We begin with a designed antibody Fv, a heavy and a light variable domain, posed against a DUF4258 domain-containing protein from Desulfurococcaceae. Residues are numbered sequentially along each chain as shown.

Target: MKIRYTLHALERIHQRGIAKELVEECIRNPDRDEKLEYAHRCIKKLNDMVLIVIYRKDNDSIMILTAFKSTKSINIYRIAAFTY

Starting design: VH: QVQLTESGPGLVAPSQSLSITCTVSGFSLTSSTVHWVRQPPGKGLEWLVVISPSGIKLYNSALKSRLSISKDNSKSQVFLKMNSLQTDDTAMYYCARDDEMGYWGQGTTLTVSS VL: DIELTQSPATLSVTPGDSVSLSCRASQSVFNYLHWYQQKSHESPRLLIKYASQSVSGIPSRFSGSGSGTDFTLSINSVETEDFGMYFCQQSSFEEYTFGGGTKLEIK

The two chains divide the site between them. The heavy chain sits mostly over a target helix. Its Val50, Ser52, Ile56 and Leu58 pack on target Leu7, with Thr33 beside them, while Ile56 also reaches target Leu10 and His14. Heavy Ser52 and Ser54 hydrogen-bond to target Glu11, and heavy Pro53 packs on it. The light chain covers the neighbouring strands. Its Phe30 lies across target Arg56, Lys57, Asp58, Ser61 and Met63, Ser28 bonds to target Arg4 and Asp58, Asn31 bonds to target Arg56, and Tyr32 packs on target Thr6 and Met63. Light Phe93 packs on target Arg4, and light Glu94 forms a salt bridge with target Lys20.

Every structure here, and every effect on binding, comes from a prediction model and not from a laboratory test. Each candidate below is compared with the incumbent, the best design so far.

Consider heavy Ser52Asp. In the incumbent, heavy Ser52 packs on target Leu7 and hydrogen-bonds to target Glu11. Relative to the incumbent, the predicted affinity for the target is lowered, and by a large margin. The model settles on no reliable placement for the new side chain, so there are no new contacts to read. Aspartate and glutamate are both negatively charged, so repulsion is a plausible part of the cause. The starting design remains the incumbent.

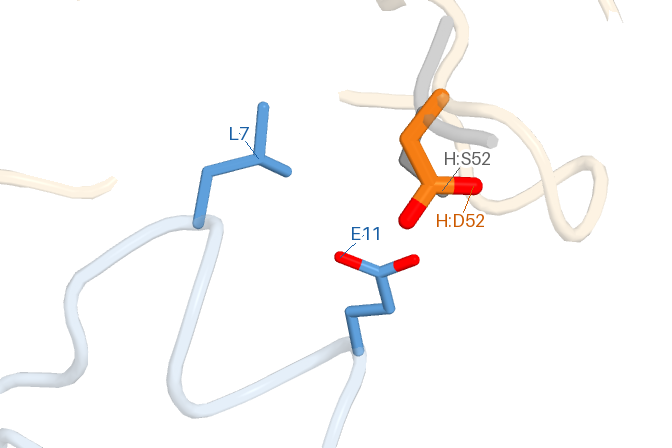
Heavy Ser52Asp, with the old side chain in gray, the new one in orange, and target Leu7 and Glu11 in blue. Here and below, any dashes link polar atoms that lie close in one sampled model; only those that persist from model to model count as bonds in the text.

Light Ser28 makes a backbone hydrogen bond to target Arg4, and it both bonds to and packs on target Asp58. The light Ser28Thr variant is predicted to gain affinity for the target. Thr28 keeps all of these contacts, and the neighbouring light Gln27 picks up a hydrogen bond to target Lys2. Threonine keeps serine's hydroxyl and adds a methyl group, which may help a little here. The mutation is carried forward in the new incumbent.

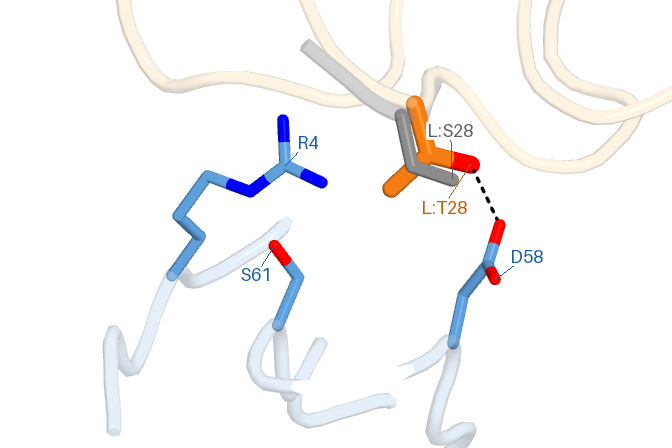
Light Ser28Thr beside target Arg4, Asp58 and Ser61.

Light Phe30 now packs on target Arg56, Lys57, Asp58 and Met63. Light Phe30Ile, when compared with the incumbent, produces much looser binding in the prediction. Ile30 still touches target Arg56 and Met63 but loses Lys57 and Asp58. Elsewhere, heavy Thr33 and Pro53 lose their packing, and light Asn31 loses its bond to target Arg56. Isoleucine is greasy but smaller and not aromatic, so it probably cannot cover the same surface. The incumbent stands.

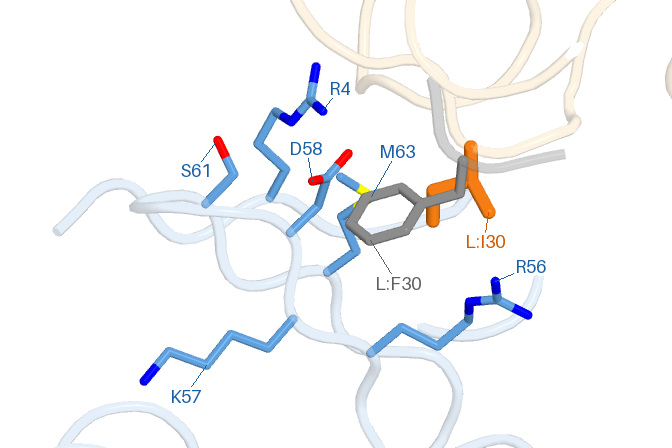
Light Phe30Ile among target Arg4, Arg56, Lys57, Asp58, Ser61 and Met63.

The next candidate carries four mutations: heavy Pro53Ser and Met101Ser, with light Thr28Ser and Phe30Asp. Heavy Pro53 packs on target Glu11, heavy Met101 has no steady contact, and light Thr28 and Phe30 hold the strand contacts already described. With all four in place, predicted binding deteriorates sharply versus the incumbent. The model offers no dependable pose from which to read contacts. Aspartate replaces a large aromatic with a small charged group, which probably hurts, but the four effects cannot be separated. The incumbent is unchanged.

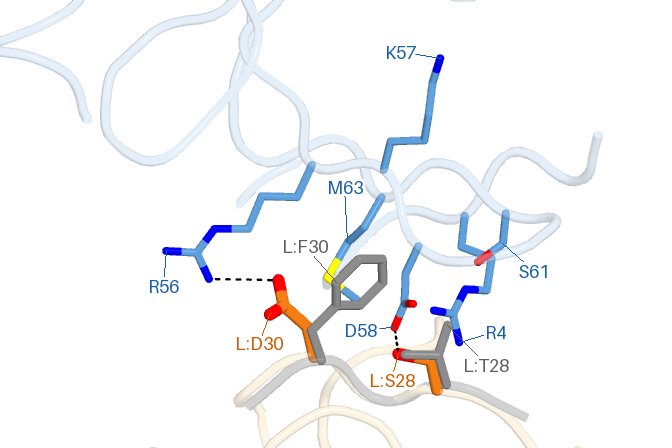
Light Phe30Asp and Thr28Ser, with target Arg4, Arg56, Lys57, Asp58, Ser61 and Met63.

It is through heavy Thr33Ser that the binder is modified next, at a residue that packs on target Leu7. Its predicted affinity for the target holds about steady. Ser33 makes only marginal contact with Leu7. The lost methyl group is small, and other heavy-chain residues still cover that leucine, which may be why little changes. The mutation is not carried forward.

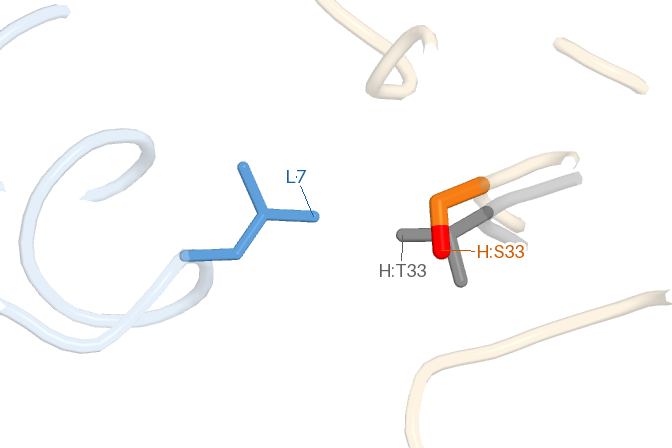
Heavy Thr33Ser next to target Leu7.

Consider heavy Val50Pro together with light Phe30Asn, Phe93Tyr and Tyr96His. Heavy Val50 packs on target Leu7, light Phe30 covers the strands, light Phe93 packs on target Arg4, and light Tyr96 just grazes Leu7. Relative to the incumbent, the predicted affinity is lowered by a large margin. None of the new side chains is placed with confidence. Asparagine is small and polar where phenylalanine was large and greasy, a likely contributor, though the group cannot be untangled. The incumbent stays.

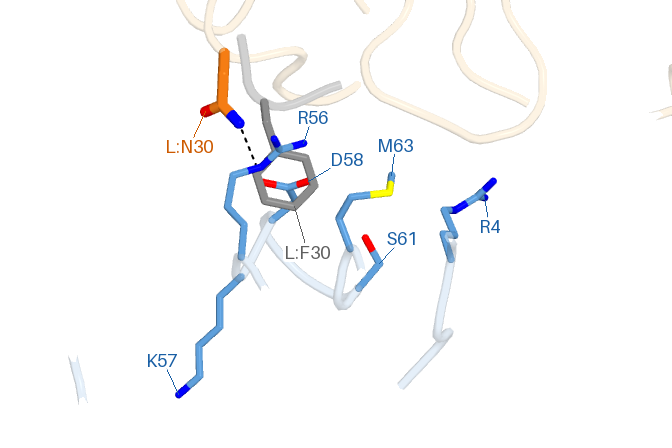
Light Phe30Asn near target Arg4, Arg56, Lys57, Asp58, Ser61 and Met63.

Back at heavy Ser52, with its packing on target Leu7 and its hydrogen bond to target Glu11, the mutation is now Ser52Asn. This variant is predicted to lose a great deal of affinity for the target. Asn52 still packs on Leu7, but its bond to Glu11 is gone. Heavy Ser54 gives up its backbone bond to Glu11 and gains one to target Gln15, and heavy Thr33 drops off Leu7. Asparagine is neutral, so charge cannot be the whole story at this position; it is also larger than serine, and the extra size may disturb a close fit. The incumbent remains.

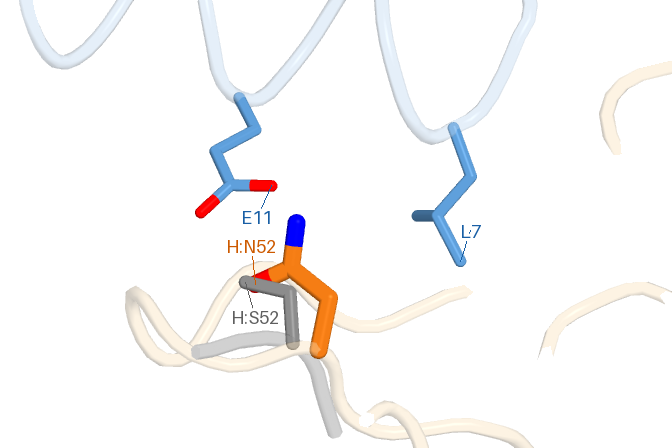
Heavy Ser52Asn with target Leu7 and Glu11.

Heavy Ile56 packs on target Leu7, Leu10 and His14. Heavy Ile56Val, when compared with the incumbent, is predicted to produce roughly equivalent binding. Val56 keeps Leu10 and His14 but lets go of Leu7, and heavy Ser52 loses its packing there too. Valine is only slightly smaller and just as nonpolar, which probably accounts for the tolerance. The incumbent keeps its isoleucine.

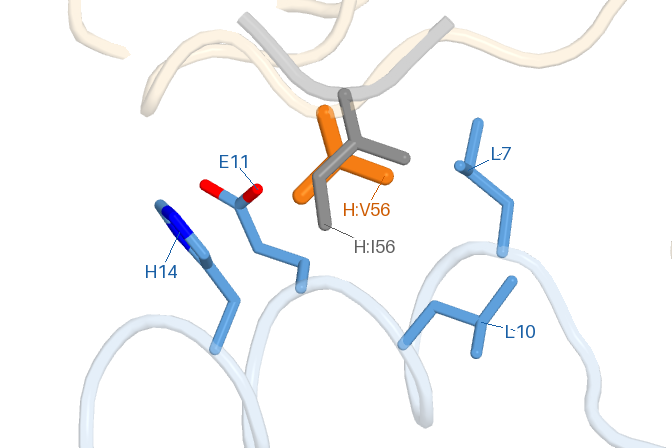
Heavy Ile56Val facing target Leu7, Leu10, Glu11 and His14.

Another group of four follows: heavy Ser52Gly and Ser54Asp, with light Phe30Thr and Ser92Asp. The two heavy serines hydrogen-bond to target Glu11, light Phe30 covers the strands, and light Ser92 lies at the edge of contact with target Arg4, Tyr5, Thr6 and Met63. Predicted binding deteriorates severely versus the incumbent. The variant's pose is too uncertain to interpret. Glycine has no side chain to bond to Glu11, and threonine is far smaller than phenylalanine; either could matter, but no single mutation can be blamed. Nothing is carried forward.

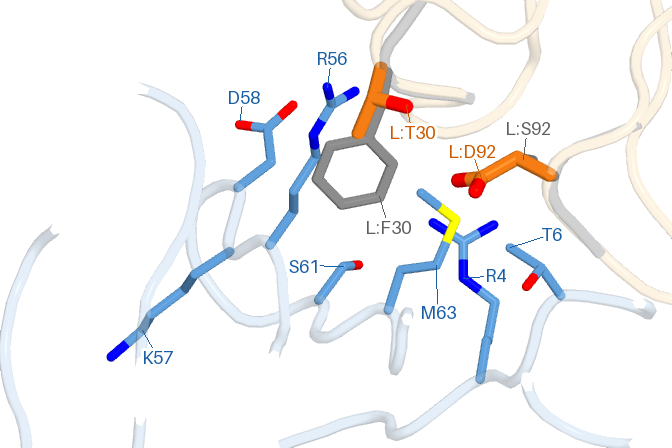
Light Phe30Thr and Ser92Asp, laid onto the earlier design's pose, with target Arg4, Thr6, Arg56, Lys57, Asp58, Ser61 and Met63.

Light Gln27 hydrogen-bonds to target Lys2, and it is through light Gln27Asp that the binder is modified here. Its predicted affinity holds about steady. Asp27 forms a salt bridge with Lys2, as opposite charges allow, while light Thr28 loses its backbone bond to target Arg4. The gain and the loss may roughly cancel. The incumbent keeps glutamine.

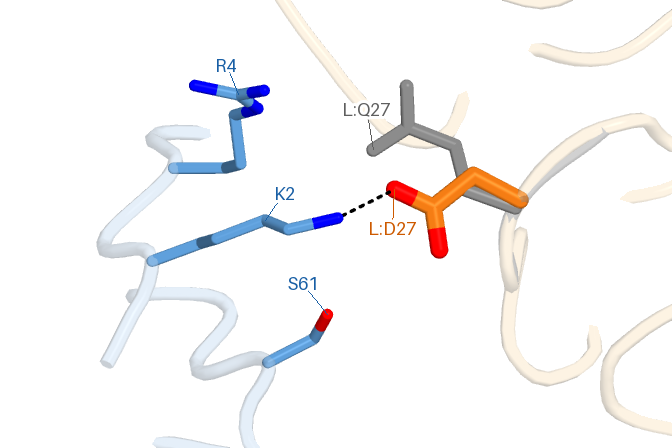
Light Gln27Asp with target Lys2, Arg4 and Ser61.

Consider light Ser92Leu, at a residue that only skims target Arg4, Tyr5, Thr6 and Met63. Relative to the incumbent, the predicted affinity is lowered by a large margin. Leu92 does pack on Met63, yet light Tyr32 loses that same methionine, light Thr28 loses its backbone bond to Arg4, and light Glu94 loses its packing on target Leu10. The larger side chain probably crowds its neighbours, so a new greasy contact is no net benefit. The incumbent holds.

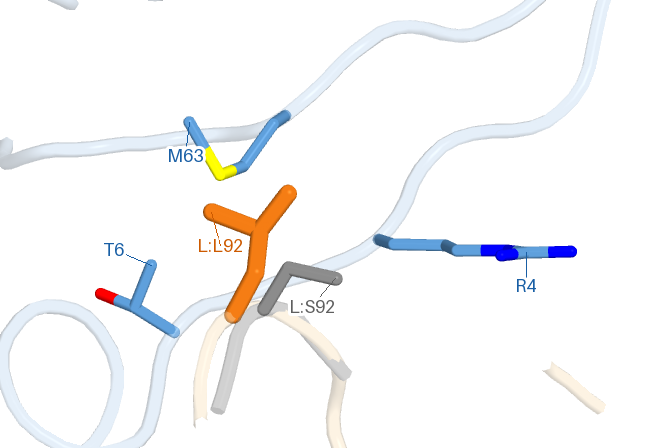
Light Ser92Leu beside target Arg4, Thr6 and Met63.

The following candidate combines heavy Val50Ile, Ser52Arg and Ser54Ile with light Tyr32Val. Heavy Val50 packs on target Leu7, the serines bond to target Glu11, and light Tyr32 packs on target Thr6 and Met63. This variant is predicted to lose a great deal of affinity for the target. No trustworthy new contacts emerge. Arginine could in principle attract Glu11, but it is much bulkier than serine, and isoleucine at 54 has no hydroxyl to bond with. Which change matters most stays open. The incumbent is retained.

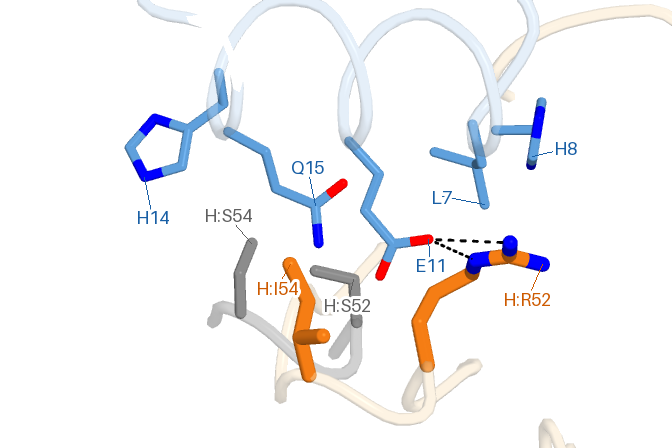
Heavy Ser52Arg and Ser54Ile near target Leu7, His8, Glu11, His14 and Gln15.

Light Phe93 packs on target Arg4. Light Phe93Met, when compared with the incumbent, produces tighter predicted binding. Met93 packs on the same arginine, and light Phe30 additionally touches target Ser61. Methionine is a flexible, nonpolar side chain that may settle against Arg4 more easily, although the contacts alone explain little of the gain. The new incumbent carries light Ser28Thr and Phe93Met.

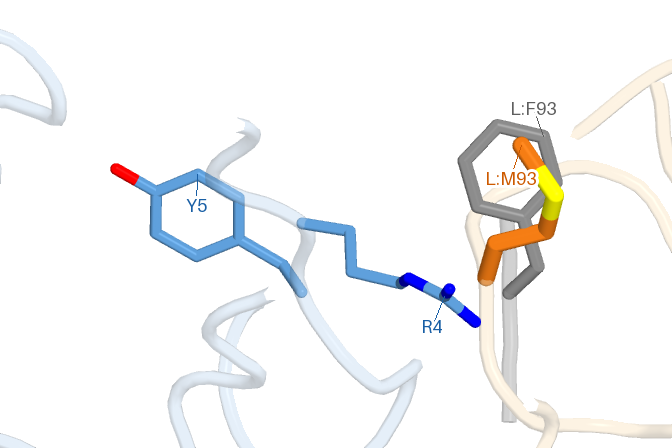
Light Phe93Met with target Arg4 and Tyr5.

Now heavy Ser54Gly is combined with light Phe30Asp, Ser92Leu and Met93Phe, the last restoring the original residue. Heavy Ser54 bonds to target Glu11 through both backbone and side chain, light Phe30 spans the strands, light Ser92 now hydrogen-bonds to target Arg4, and light Met93 packs on that arginine. Predicted binding deteriorates sharply versus the incumbent. The model gives no firm pose. Light Ser92Leu was strongly unfavourable by itself, so it may well contribute, but the shares of the others are unknown. The incumbent stays.

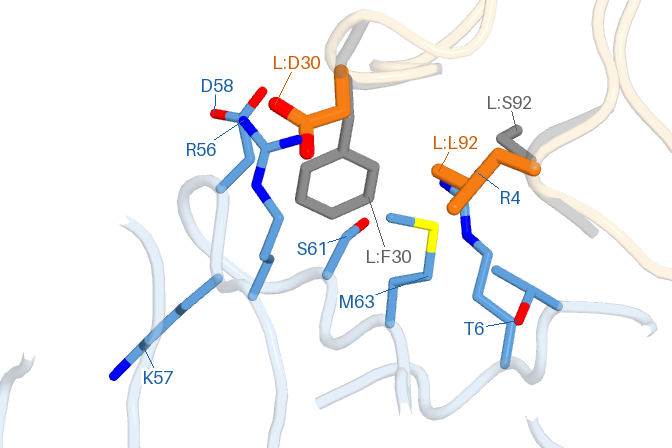
Light Phe30Asp and Ser92Leu, laid onto the earlier design's pose, with target Arg4, Thr6, Arg56, Lys57, Asp58, Ser61 and Met63.

It is through heavy Thr33Ser, Ile56Leu and Met101Gly, plus light Glu94Ile, that the binder is modified next. Heavy Thr33 now only brushes target Leu7, heavy Ile56 packs on target Leu7, Leu10 and His14, heavy Met101 has no steady contact, and light Glu94 packs on Leu10 and pairs with target Lys20. The predicted affinity rises. Leu56 keeps Leu10 and His14, Ile94 makes slight contact with target Tyr5 and Leu10, and heavy Asp98 newly packs on Leu7, while heavy Ser52 and Leu58 lose their packing there. The salt bridge to Lys20 is gone, so it is evidently not essential in this combination. The contacts do not show which mutation helps. All four join the incumbent.

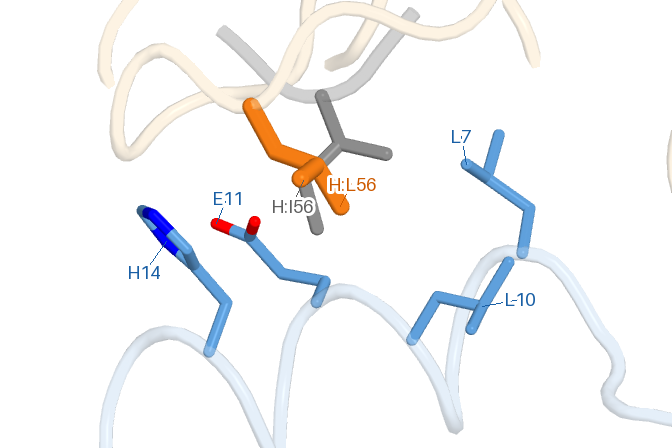
Heavy Ile56Leu with target Leu7, Leu10, Glu11 and His14.

Consider heavy Ser54Met and Asp98Glu with light Phe30Ile and Tyr32His. Heavy Ser54 bonds to target Glu11 and His14, heavy Asp98 packs on target Leu7, light Phe30 spans target Arg56 to Met63, and light Tyr32 packs on target Thr6 and Met63. Relative to the incumbent, the predicted affinity is lowered by a large margin. Met54 keeps its backbone bond to Glu11 but loses the side-chain bonds, Glu98 still packs on Leu7, Ile30 loses Lys57 and Ser61, and His32 loses Thr6. Phe30Ile was costly alone, so the smaller, non-aromatic side chain is a likely contributor, without being the proven cause. The incumbent stands.

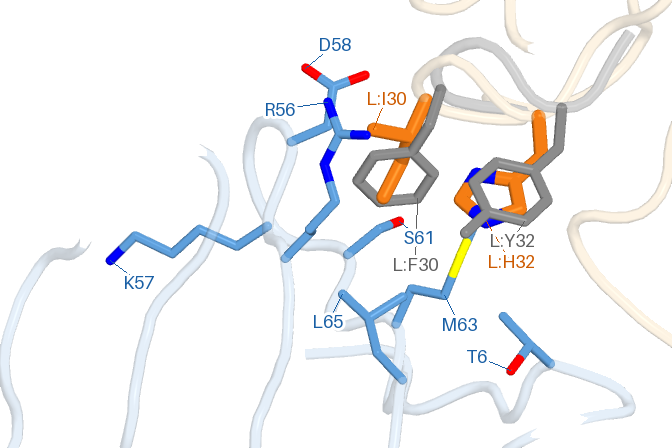
Light Phe30Ile and Tyr32His with target Thr6, Arg56, Lys57, Asp58, Ser61, Met63 and Leu65.

Heavy Leu56 packs on target Leu10 and His14. The heavy Leu56Gly variant is predicted to lose a great deal of affinity for the target. No confident placement is available. Glycine has no side chain with which to fill the space against Leu10 and His14, the probable reason for the loss. The incumbent is kept.

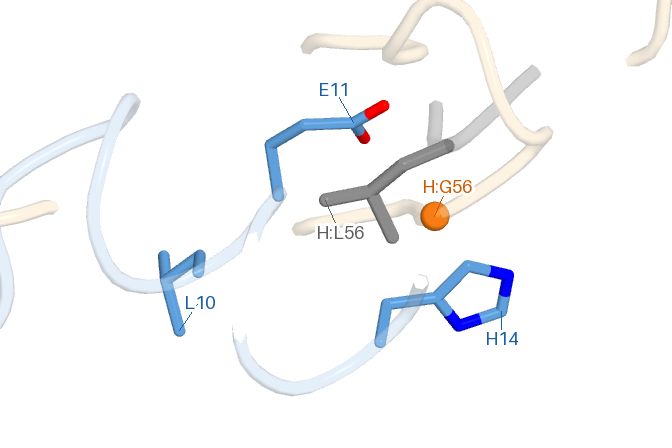
Heavy Leu56Gly with target Leu10, Glu11 and His14.

The overall best is therefore the incumbent carrying heavy Thr33Ser, Ile56Leu and Met101Gly, and light Ser28Thr, Phe93Met and Glu94Ile. Its predicted binding is far better than that of the starting design, and its interface is modelled with confidence.

Final design: VH: QVQLTESGPGLVAPSQSLSITCTVSGFSLTSSSVHWVRQPPGKGLEWLVVISPSGLKLYNSALKSRLSISKDNSKSQVFLKMNSLQTDDTAMYYCARDDEGGYWGQGTTLTVSS VL: DIELTQSPATLSVTPGDSVSLSCRASQTVFNYLHWYQQKSHESPRLLIKYASQSVSGIPSRFSGSGSGTDFTLSINSVETEDFGMYFCQQSSMIEYTFGGGTKLEIK

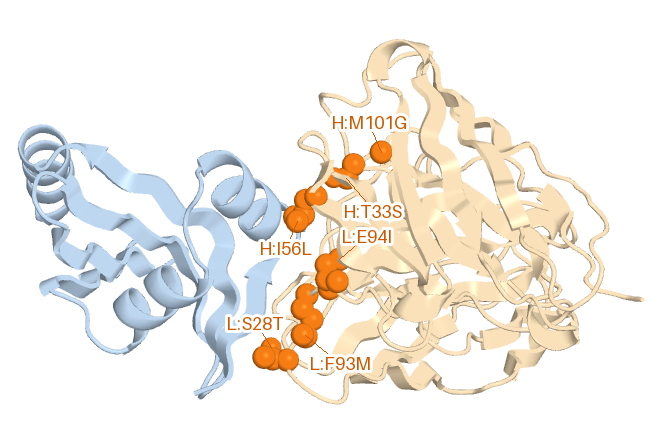
The whole final complex, with the target in pale blue, the binder in pale orange, and the side chains that differ from the start as orange spheres.

What, then, does this target want from a binder? On the helix side, the predictions favor a nonpolar side chain at heavy 56 to lie against target Leu10 and His14. Isoleucine and valine score alike, leucine sits in the best design, and glycine is strongly disfavoured. Heavy 52 wants to stay serine, small and able to bond to target Glu11: aspartate and asparagine each fail alone, and glycine and arginine appear only in failing groups. Heavy Ser54 also looks worth keeping for its bonds to Glu11, though its replacements were only ever tested in company. Heavy 33 accepts threonine or serine.

On the strand side, light Phe30 is the broad aromatic cover over target Arg56 through Met63. Isoleucine fails there alone, and aspartate, asparagine and threonine appear only in groups that fail. Threonine at light 28 and methionine at light 93 are each favored on their own evidence, near target Asp58 and Arg4. Light 92 should stay small, since leucine is costly alone, while light 27 tolerates glutamine or aspartate near target Lys2. Light Tyr32 is probably best left alone, but its changes were never isolated, and the value of isoleucine at light 94 is likewise unsettled.

The predictions therefore favor keeping the greasy contacts filled, keeping the serines facing Glu11 small, and avoiding negative charge or added bulk at heavy 52. A new contact is no guarantee of tighter predicted binding if its neighbours lose theirs.